# Varying a helical minibinder against a Miro GTPase domain

The starting design is an 80-residue, three-helix minibinder that lays its second helix across the β-sheet of a Miro domain from Neurospora crassa mitochondrial Rho GTPase 1. All structures and binding outcomes here are computed predictions, with no measurements behind them.

Target sequence: RNVVLCYILGSSGAGKSSLLDVFLNRPFDTLYHPTIKPRQAVNSVELQGGKQCYLILEELGELEPAILENQAKLDACDLICYAYDSSEPDSFSHIVELRKRYPQLDELPAVYTALKADRDKTTQRSELQPDAYTAALNMSAPLHVSVTWNSISELFVALAEAATN

Starting binder: MKKHMKLARKMLKEMLDAGGEDITDDQAKAGMIITQHKVDKVYPDITDEEYDELFARTEKLFKKLLKKHMKRLKKKKALQ

Predicted structure:
Amino acid sequence: RNVVLCYILGSSGAGKSSLLDVFLNRPFDTLYHPTIKPRQAVNSVELQGGKQCYLILEELGELEPAILENQAKLDACDLICYAYDSSEPDSFSHIVELRKRYPQLDELPAVYTALKADRDKTTQRSELQPDAYTAALNMSAPLHVSVTWNSISELFVALAEAATN
Amino acid sequence: MKKHMKLARKMLKEMLDAGGEDITDDQAKAGMIITQHKVDKVYPDITDEEYDELFARTEKLFKKLLKKHMKRLKKKKALQ
């Protein structure tokens, strides 16, 4: 079906809204923008081999608990993007708490990303070091990106490819 | 395709209620892609040909709902 829905999860300071803003400024952007409701952005992404797909990024806002508790809404989702700010010491722990609270999220493919890689890194809590955490899950290391970088498109490609593999 | 169109109608109404009065062609296309994807995930029992038909029927339905939505907004402005 060439369409991928990705929920962007992470603390409010991680940069989720800025990620959607940058994604919307690409060709085929949409301007649907509710203040307190889920926010969705769609753009076309070129996969490995030149194949095109639509990637839908959804920021859940204040409705996050209601959406994550609703199995029908989770069934529509193809993957999770866990976003954190590597410059904030407690940012990654938010992701760990989400996975504990909503273990059904573990049924979906996931990509971890540090969204403010242009800033100085800060040590996360020792038990929650992102590289070690993802390695223990047999996952790729977190992608370090910034919305201010031209290479931010590498995250969008990684998201689309993670759902198709 | 009756259950698919029922869900599509519900989702399009919710999207219009949230979207206000200025919906661009790009926003309309995005809304259709999102709607079709979510309906297909809930009811995944259709062929690729039926998937394309779902998009076409959803587009017709959205145009109808958008027209009704704009009439409602015009009436609200008249009451202010």

The binder's Ala30, Ile33, Ile34 and His37 cover a largely hydrophobic patch formed by target Val3, Gln40, Val42, Tyr54 and Ile56. Around it, binder Lys38 and Lys41 pair with target Glu58 and Asp78, while binder Asp40 and Asp48 pair with target Arg1.

## Trial 1: G19M, Q27S and I34S

With G19M, Q27S and I34S, the modelled complex seems about as tightly bound as the start, which is kept. The binder shifts, bringing Met19 against target Gln40 and Ser27 just within its reach. Ser34 gives up isoleucine's packing against target Gln40 and Val42 but hydrogen-bonds to Glu58, so gains and losses may cancel.

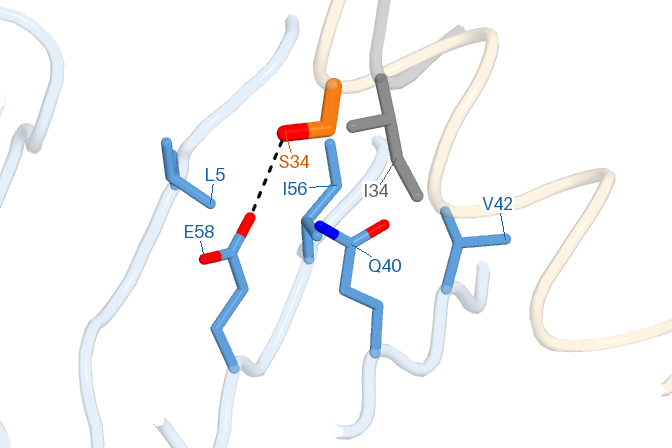
I34S, with the old side chain gray, the new one orange, and target residues including Val42, Ile56 and Glu58 blue. These views use one predicted model apiece and draw its polar contacts as dashes; the description keeps to bonds found in a majority of the models.

## Trial 2: Q27L

The Q27L variant is predicted to bind worse and is dropped. On helix 2, Gln27 grazes target Leu31 and Tyr32, whereas leucine finds no lasting partner, perhaps leaving a greasy side chain exposed. Binder Lys29 also loses its hydrogen bond to target Tyr54.

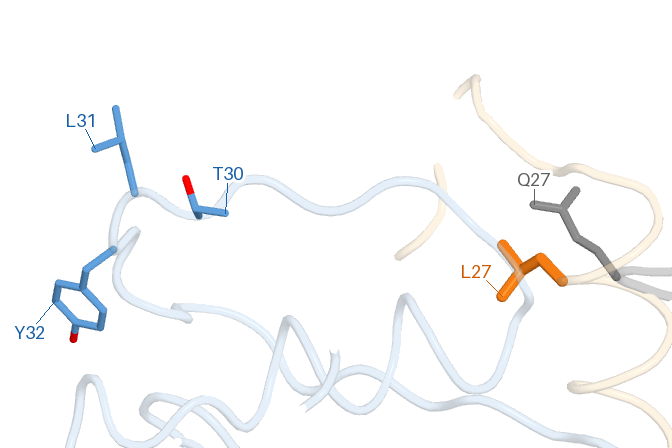
Q27L with target Thr30, Leu31 and Tyr32.

## Trial 3: A30G

Introduced into this binder, A30G improves predicted binding, giving the best design so far. Alanine's methyl group rests on target Val42, which glycine only brushes, and binder Lys29 and Lys38 lose their links to target Tyr54 and Glu58. These losses do not explain the gain.

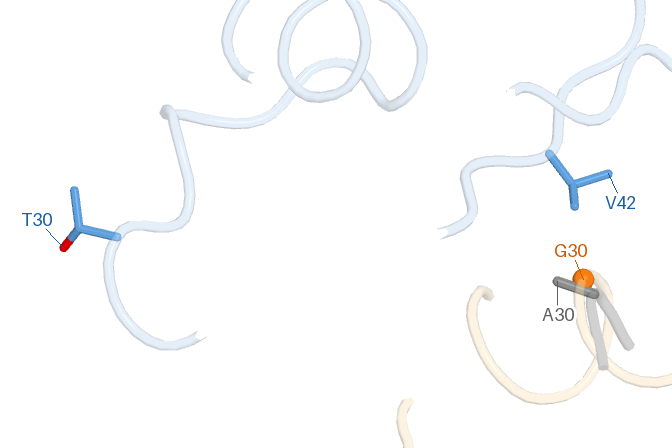
A30G with target Thr30 and Val42.

## Trial 4: Q36F and D40Y

For Q36F with D40Y, the binding prediction is strongly favorable, and both helix 2 mutations are carried forward. Gln36 has no stable partner, but Phe36 lies against target Val3. Tyr40 gives up aspartate's salt bridge to target Arg1. As the binder resettles, its Tyr51 hydrogen-bonds to the target's Val3 backbone and its Phe55 meets target Tyr54. A wider hydrophobic interface is a plausible cause, though neither mutation is tested alone.

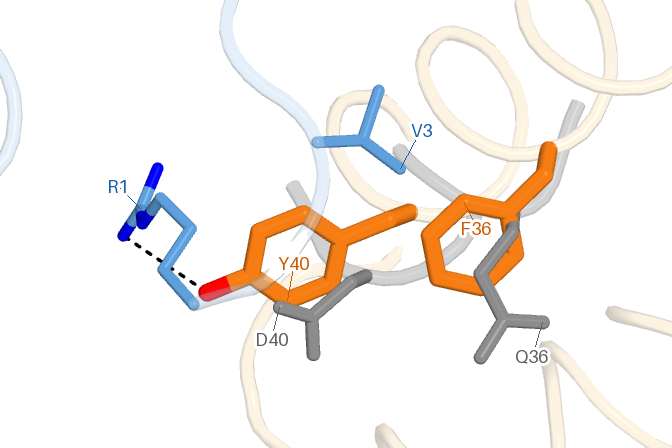
Q36F and D40Y with target Arg1 and Val3.

## Trial 5: T47S and K76L

With T47S and K76L, the modelled complex seems more loosely bound than the best design so far, so neither is kept. Ser47, in a loop, newly skims target Arg1, while position 76 on helix 3 stays out of contact. Binder His37 comes away from target Ile56, a possible indirect cost.

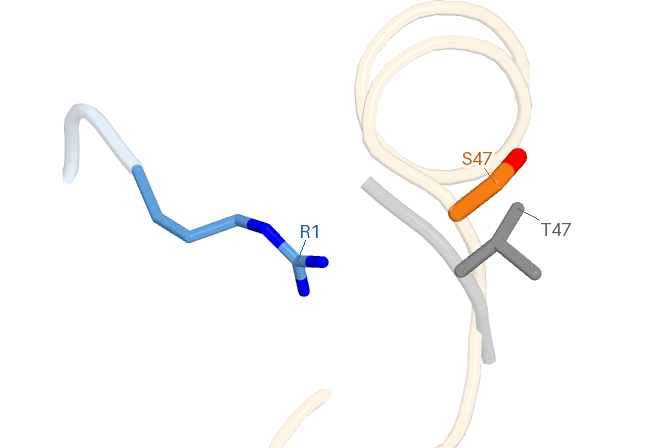
T47S with target Arg1.

## Trial 6: M15Y and D26S

The variant carrying M15Y and D26S is expected to bind worse and is set aside. Neither position, on helices 1 and 2 respectively, holds the target before or after. The binder moves and gains contacts elsewhere, leaving the decline unexplained.

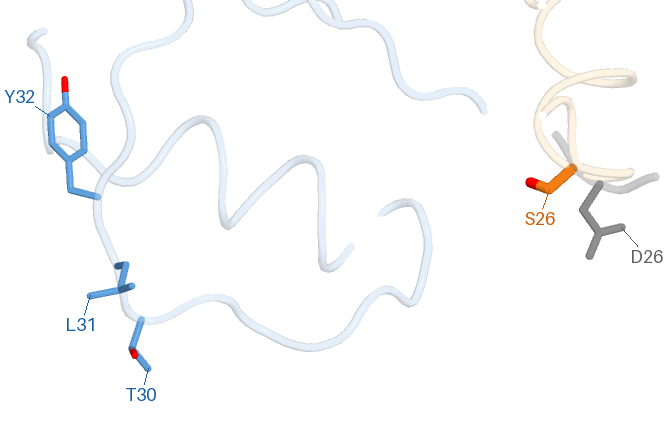
D26S with target Thr30, Leu31 and Tyr32.

## Trial 7: T24Q and K29R

Introduced together, T24Q and K29R have little effect on predicted binding and are not retained. Loop position 24 remains unengaged. Arg29 hydrogen-bonds to target Tyr54, which lysine only grazes, but binder His37 loses its bond to the target's Ala76 backbone, possibly an even trade.

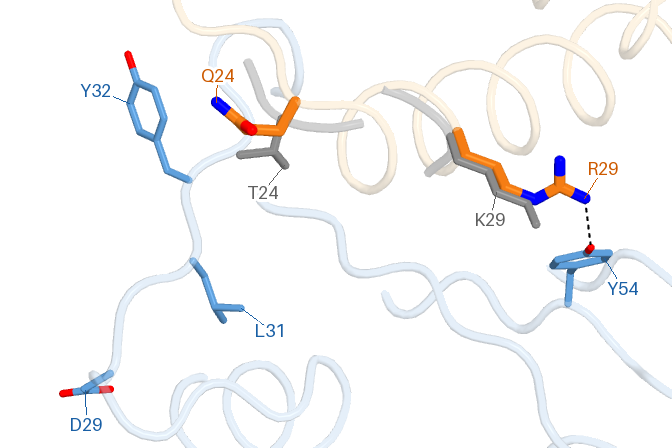
K29R and T24Q with target Asp29, Leu31, Tyr32 and Tyr54.

## Trial 8: A18E

For A18E, the computed call on binding is neutral, and alanine stays. Neither side chain engages the target from this helix 1 position, which may be why the charge is tolerated even though the binder shifts.

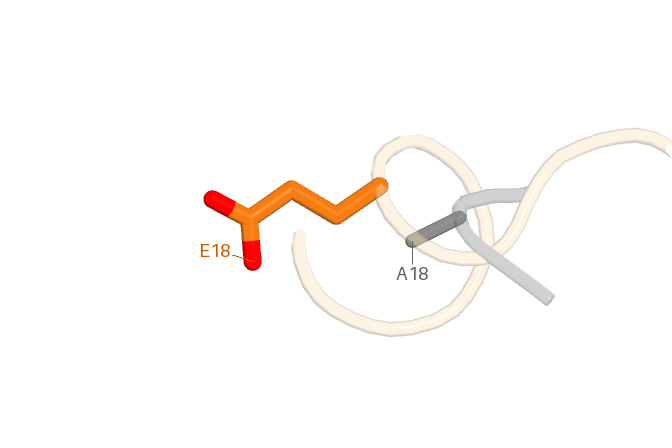
A18E, with no target residue near enough to draw.

## Trial 9: G31F and F36M

With G31F and F36M, the modelled complex seems far more loosely bound, and both are discarded. Phe31 reaches target Ile36, which glycine does not, while Met36 loses the ring's contact with target Val3. In the altered pose, binder His37 lets go of target Leu5 and Ala76. New bulk at 31, the missing ring at 36, or both could be responsible.

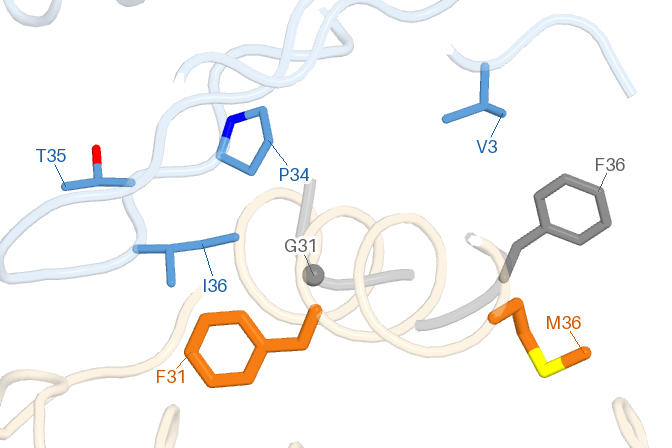
G31F and F36M with target Val3, Pro34, Thr35 and Ile36.

## Trial 10: D26N and I33V

The D26N and I33V variant is predicted to bind about the same and is not adopted. Unlike aspartate, Asn26 hydrogen-bonds to target Thr30. Val33 keeps isoleucine's contacts with target Val3, Val42 and Tyr54 and adds Ile56, suggesting that either branched hydrophobic residue fits.

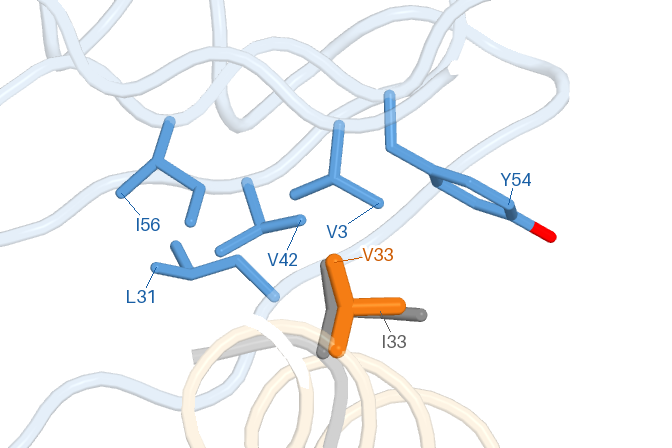
I33V with target Val3, Val42, Tyr54 and Ile56.

## Trial 11: I34W

Placed in this binder, I34W impairs predicted binding, so isoleucine stays. Tryptophan keeps target Gln40 and Ile56 and hydrogen-bonds to Glu58, but loses Val42. The binder shifts, and its His37 leaves target Ile56. Since serine is tolerated in trial 1, albeit alongside other mutations, the indole's bulk may be the trouble.

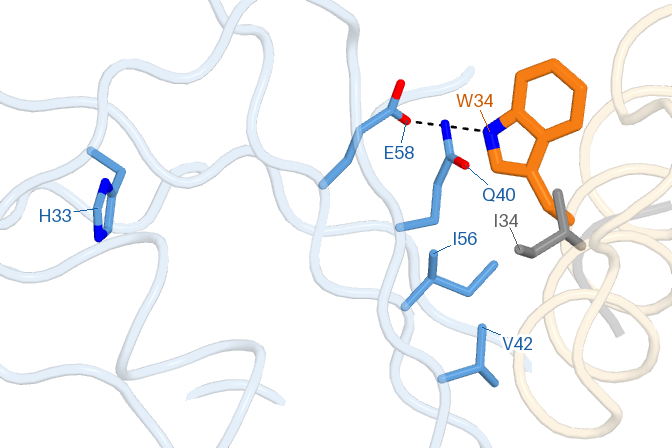
I34W with target Gln40, Val42, Ile56 and Glu58.

## Trial 12: K29F, T47S and L73V

For K29F, T47S and L73V, the binding prediction is slightly favorable, making this the best design so far. Phe29 settles against target Tyr54, which lysine hardly reaches. Ser47 skims target Arg1, and position 73 on helix 3 stays clear of the target. The aromatic pairing is the likeliest contributor, but no variant isolates it.

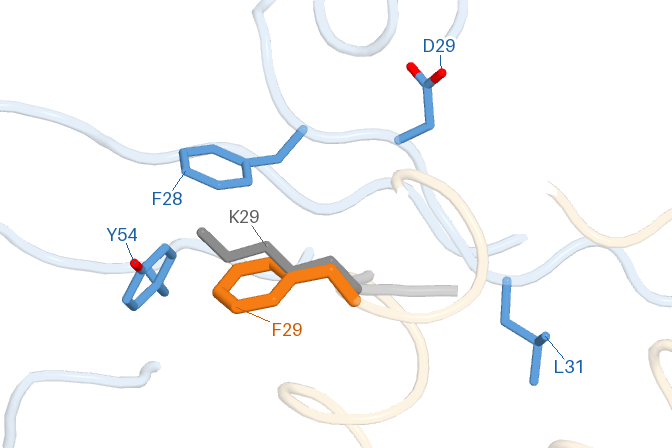
K29F with target Phe28, Asp29, Leu31 and Tyr54.

## Trial 13: D26H and G31F

With D26H and G31F, the modelled complex seems much more loosely bound, and neither is kept. These positions make no lasting contact before or after, yet binder Ile33 loses target Val3, and binder His37 loses target Leu5 and Ala76. The echo of trial 9 suggests that Phe31 disturbs the seating of helix 2, though it is never tried alone.

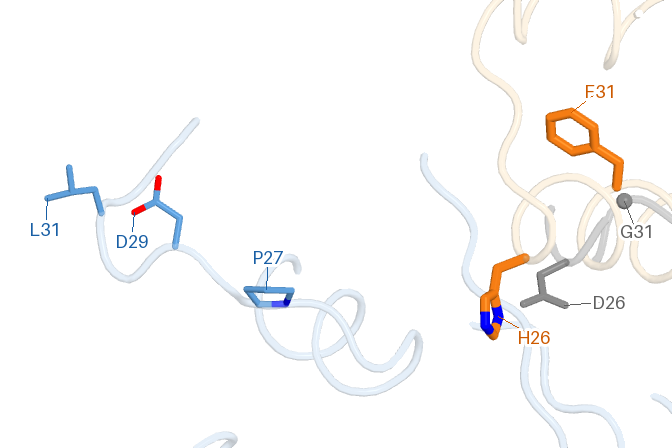
D26H and G31F with target Pro27, Asp29 and Leu31.

## Trial 14: F29Y, S47T and A56D

The F29Y, S47T and A56D variant is expected to bind about the same and is not taken forward. Tyr29 preserves the ring contact with target Tyr54 and adds a hydrogen bond, while Thr47 and, on helix 3, Asp56 are unengaged. Binder Asp48 and Tyr51 lose target Arg1, perhaps offsetting the new bond.

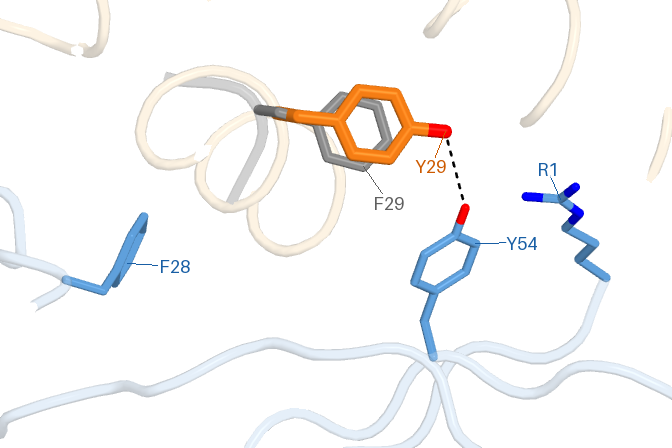
F29Y with target Arg1, Phe28 and Tyr54.

## Trial 15: D26K, F29Y and A56D

Introduced together, D26K, F29Y and A56D leave predicted binding essentially unchanged, so the best design so far stands. Lys26 brushes the target around Phe28, and Tyr29 again hydrogen-bonds to target Tyr54. Asp56 gains a salt bridge to target Arg1 as binder Asp48 loses its own, apparently just a change of partners.

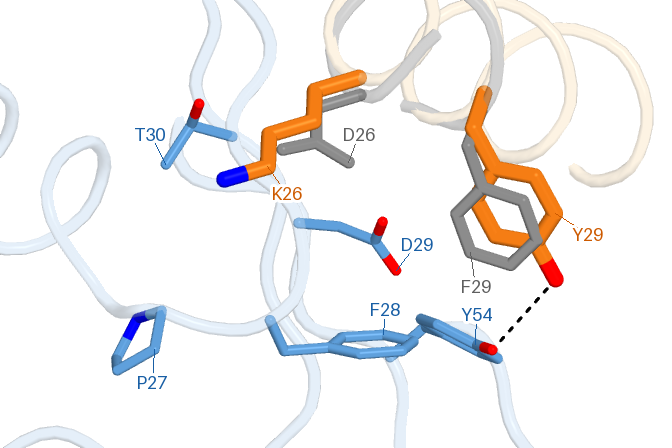
F29Y and D26K with target Pro27, Phe28, Asp29, Thr30 and Tyr54.

## Trial 16: Q27R, H37S and F55L

For Q27R, H37S and F55L, the computed call on binding is unfavorable, and all are dropped. Arg27 brings a like charge near target Arg26. Ser37 lacks histidine's hydrogen bonds to target Ala76 and Asp78 and most of its packing. Leu55 only grazes target Asn2 and Val3, where phenylalanine covers Val3 and Tyr54. Any of these could contribute.

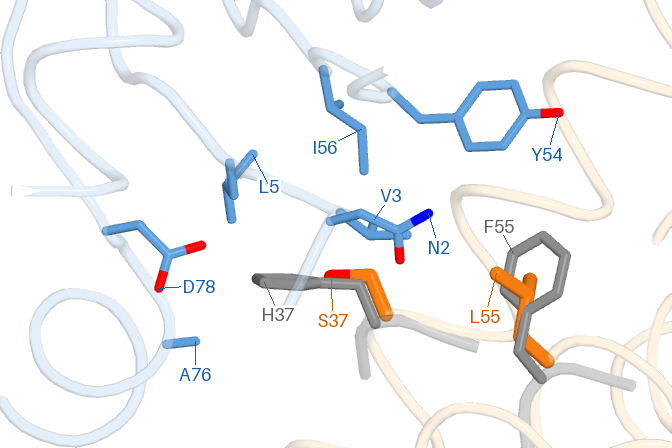
H37S and F55L with target Val3, Leu5, Tyr54, Ile56, Ala76 and Asp78.

## The design with K29F, A30G, Q36F, D40Y, T47S and L73V

The best design overall comes from trial 12. It is predicted to bind far better than the start, and its interface is modelled with confidence.

Final binder: MKKHMKLARKMLKEMLDAGGEDITDDQAFGGMIITFHKVYKVYPDISDEEYDELFARTEKLFKKLLKKHMKRVKKKKALQ

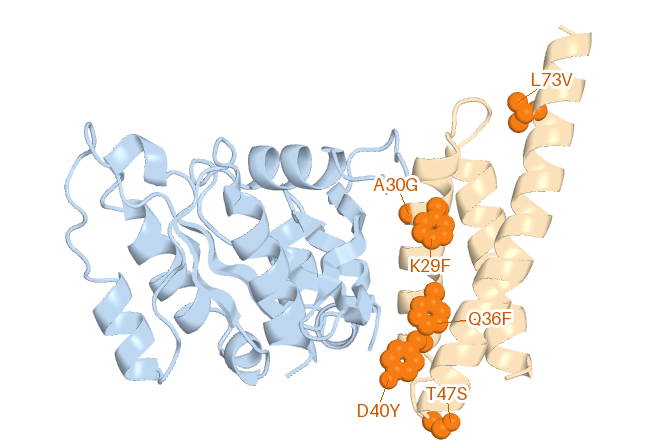
The final complex, with the target pale blue, the binder pale orange and side chains that differ from the start as orange spheres.

## What this target wants from a binder

The predictions favor hydrophobic cover over target Val3, Val42, Tyr54 and Ile56. On the binder, that means branched aliphatic residues at 33 and 34, flanked by aromatic rings at 29, 36 and 55. Valine appears acceptable at 33, as does tyrosine at 29, and glycine is preferred to alanine at 30.

Polar contacts frame this patch. Binder His37 both lies on the sheet and hydrogen-bonds to target Ala76 and Asp78. Binder Lys41 and Asp48 complement the charges of target Asp78 and Arg1, and binder Tyr51 bonds to the backbone of target Asn2 and Val3. Extra hydrogen bonds at the rim bring no clear predicted benefit.

The predictions argue against tryptophan at binder position 34 and leucine at 27. Less certainly, because these mutations come in combinations, they disfavor phenylalanine at 31 and giving up the rings of Phe36, His37 or Phe55.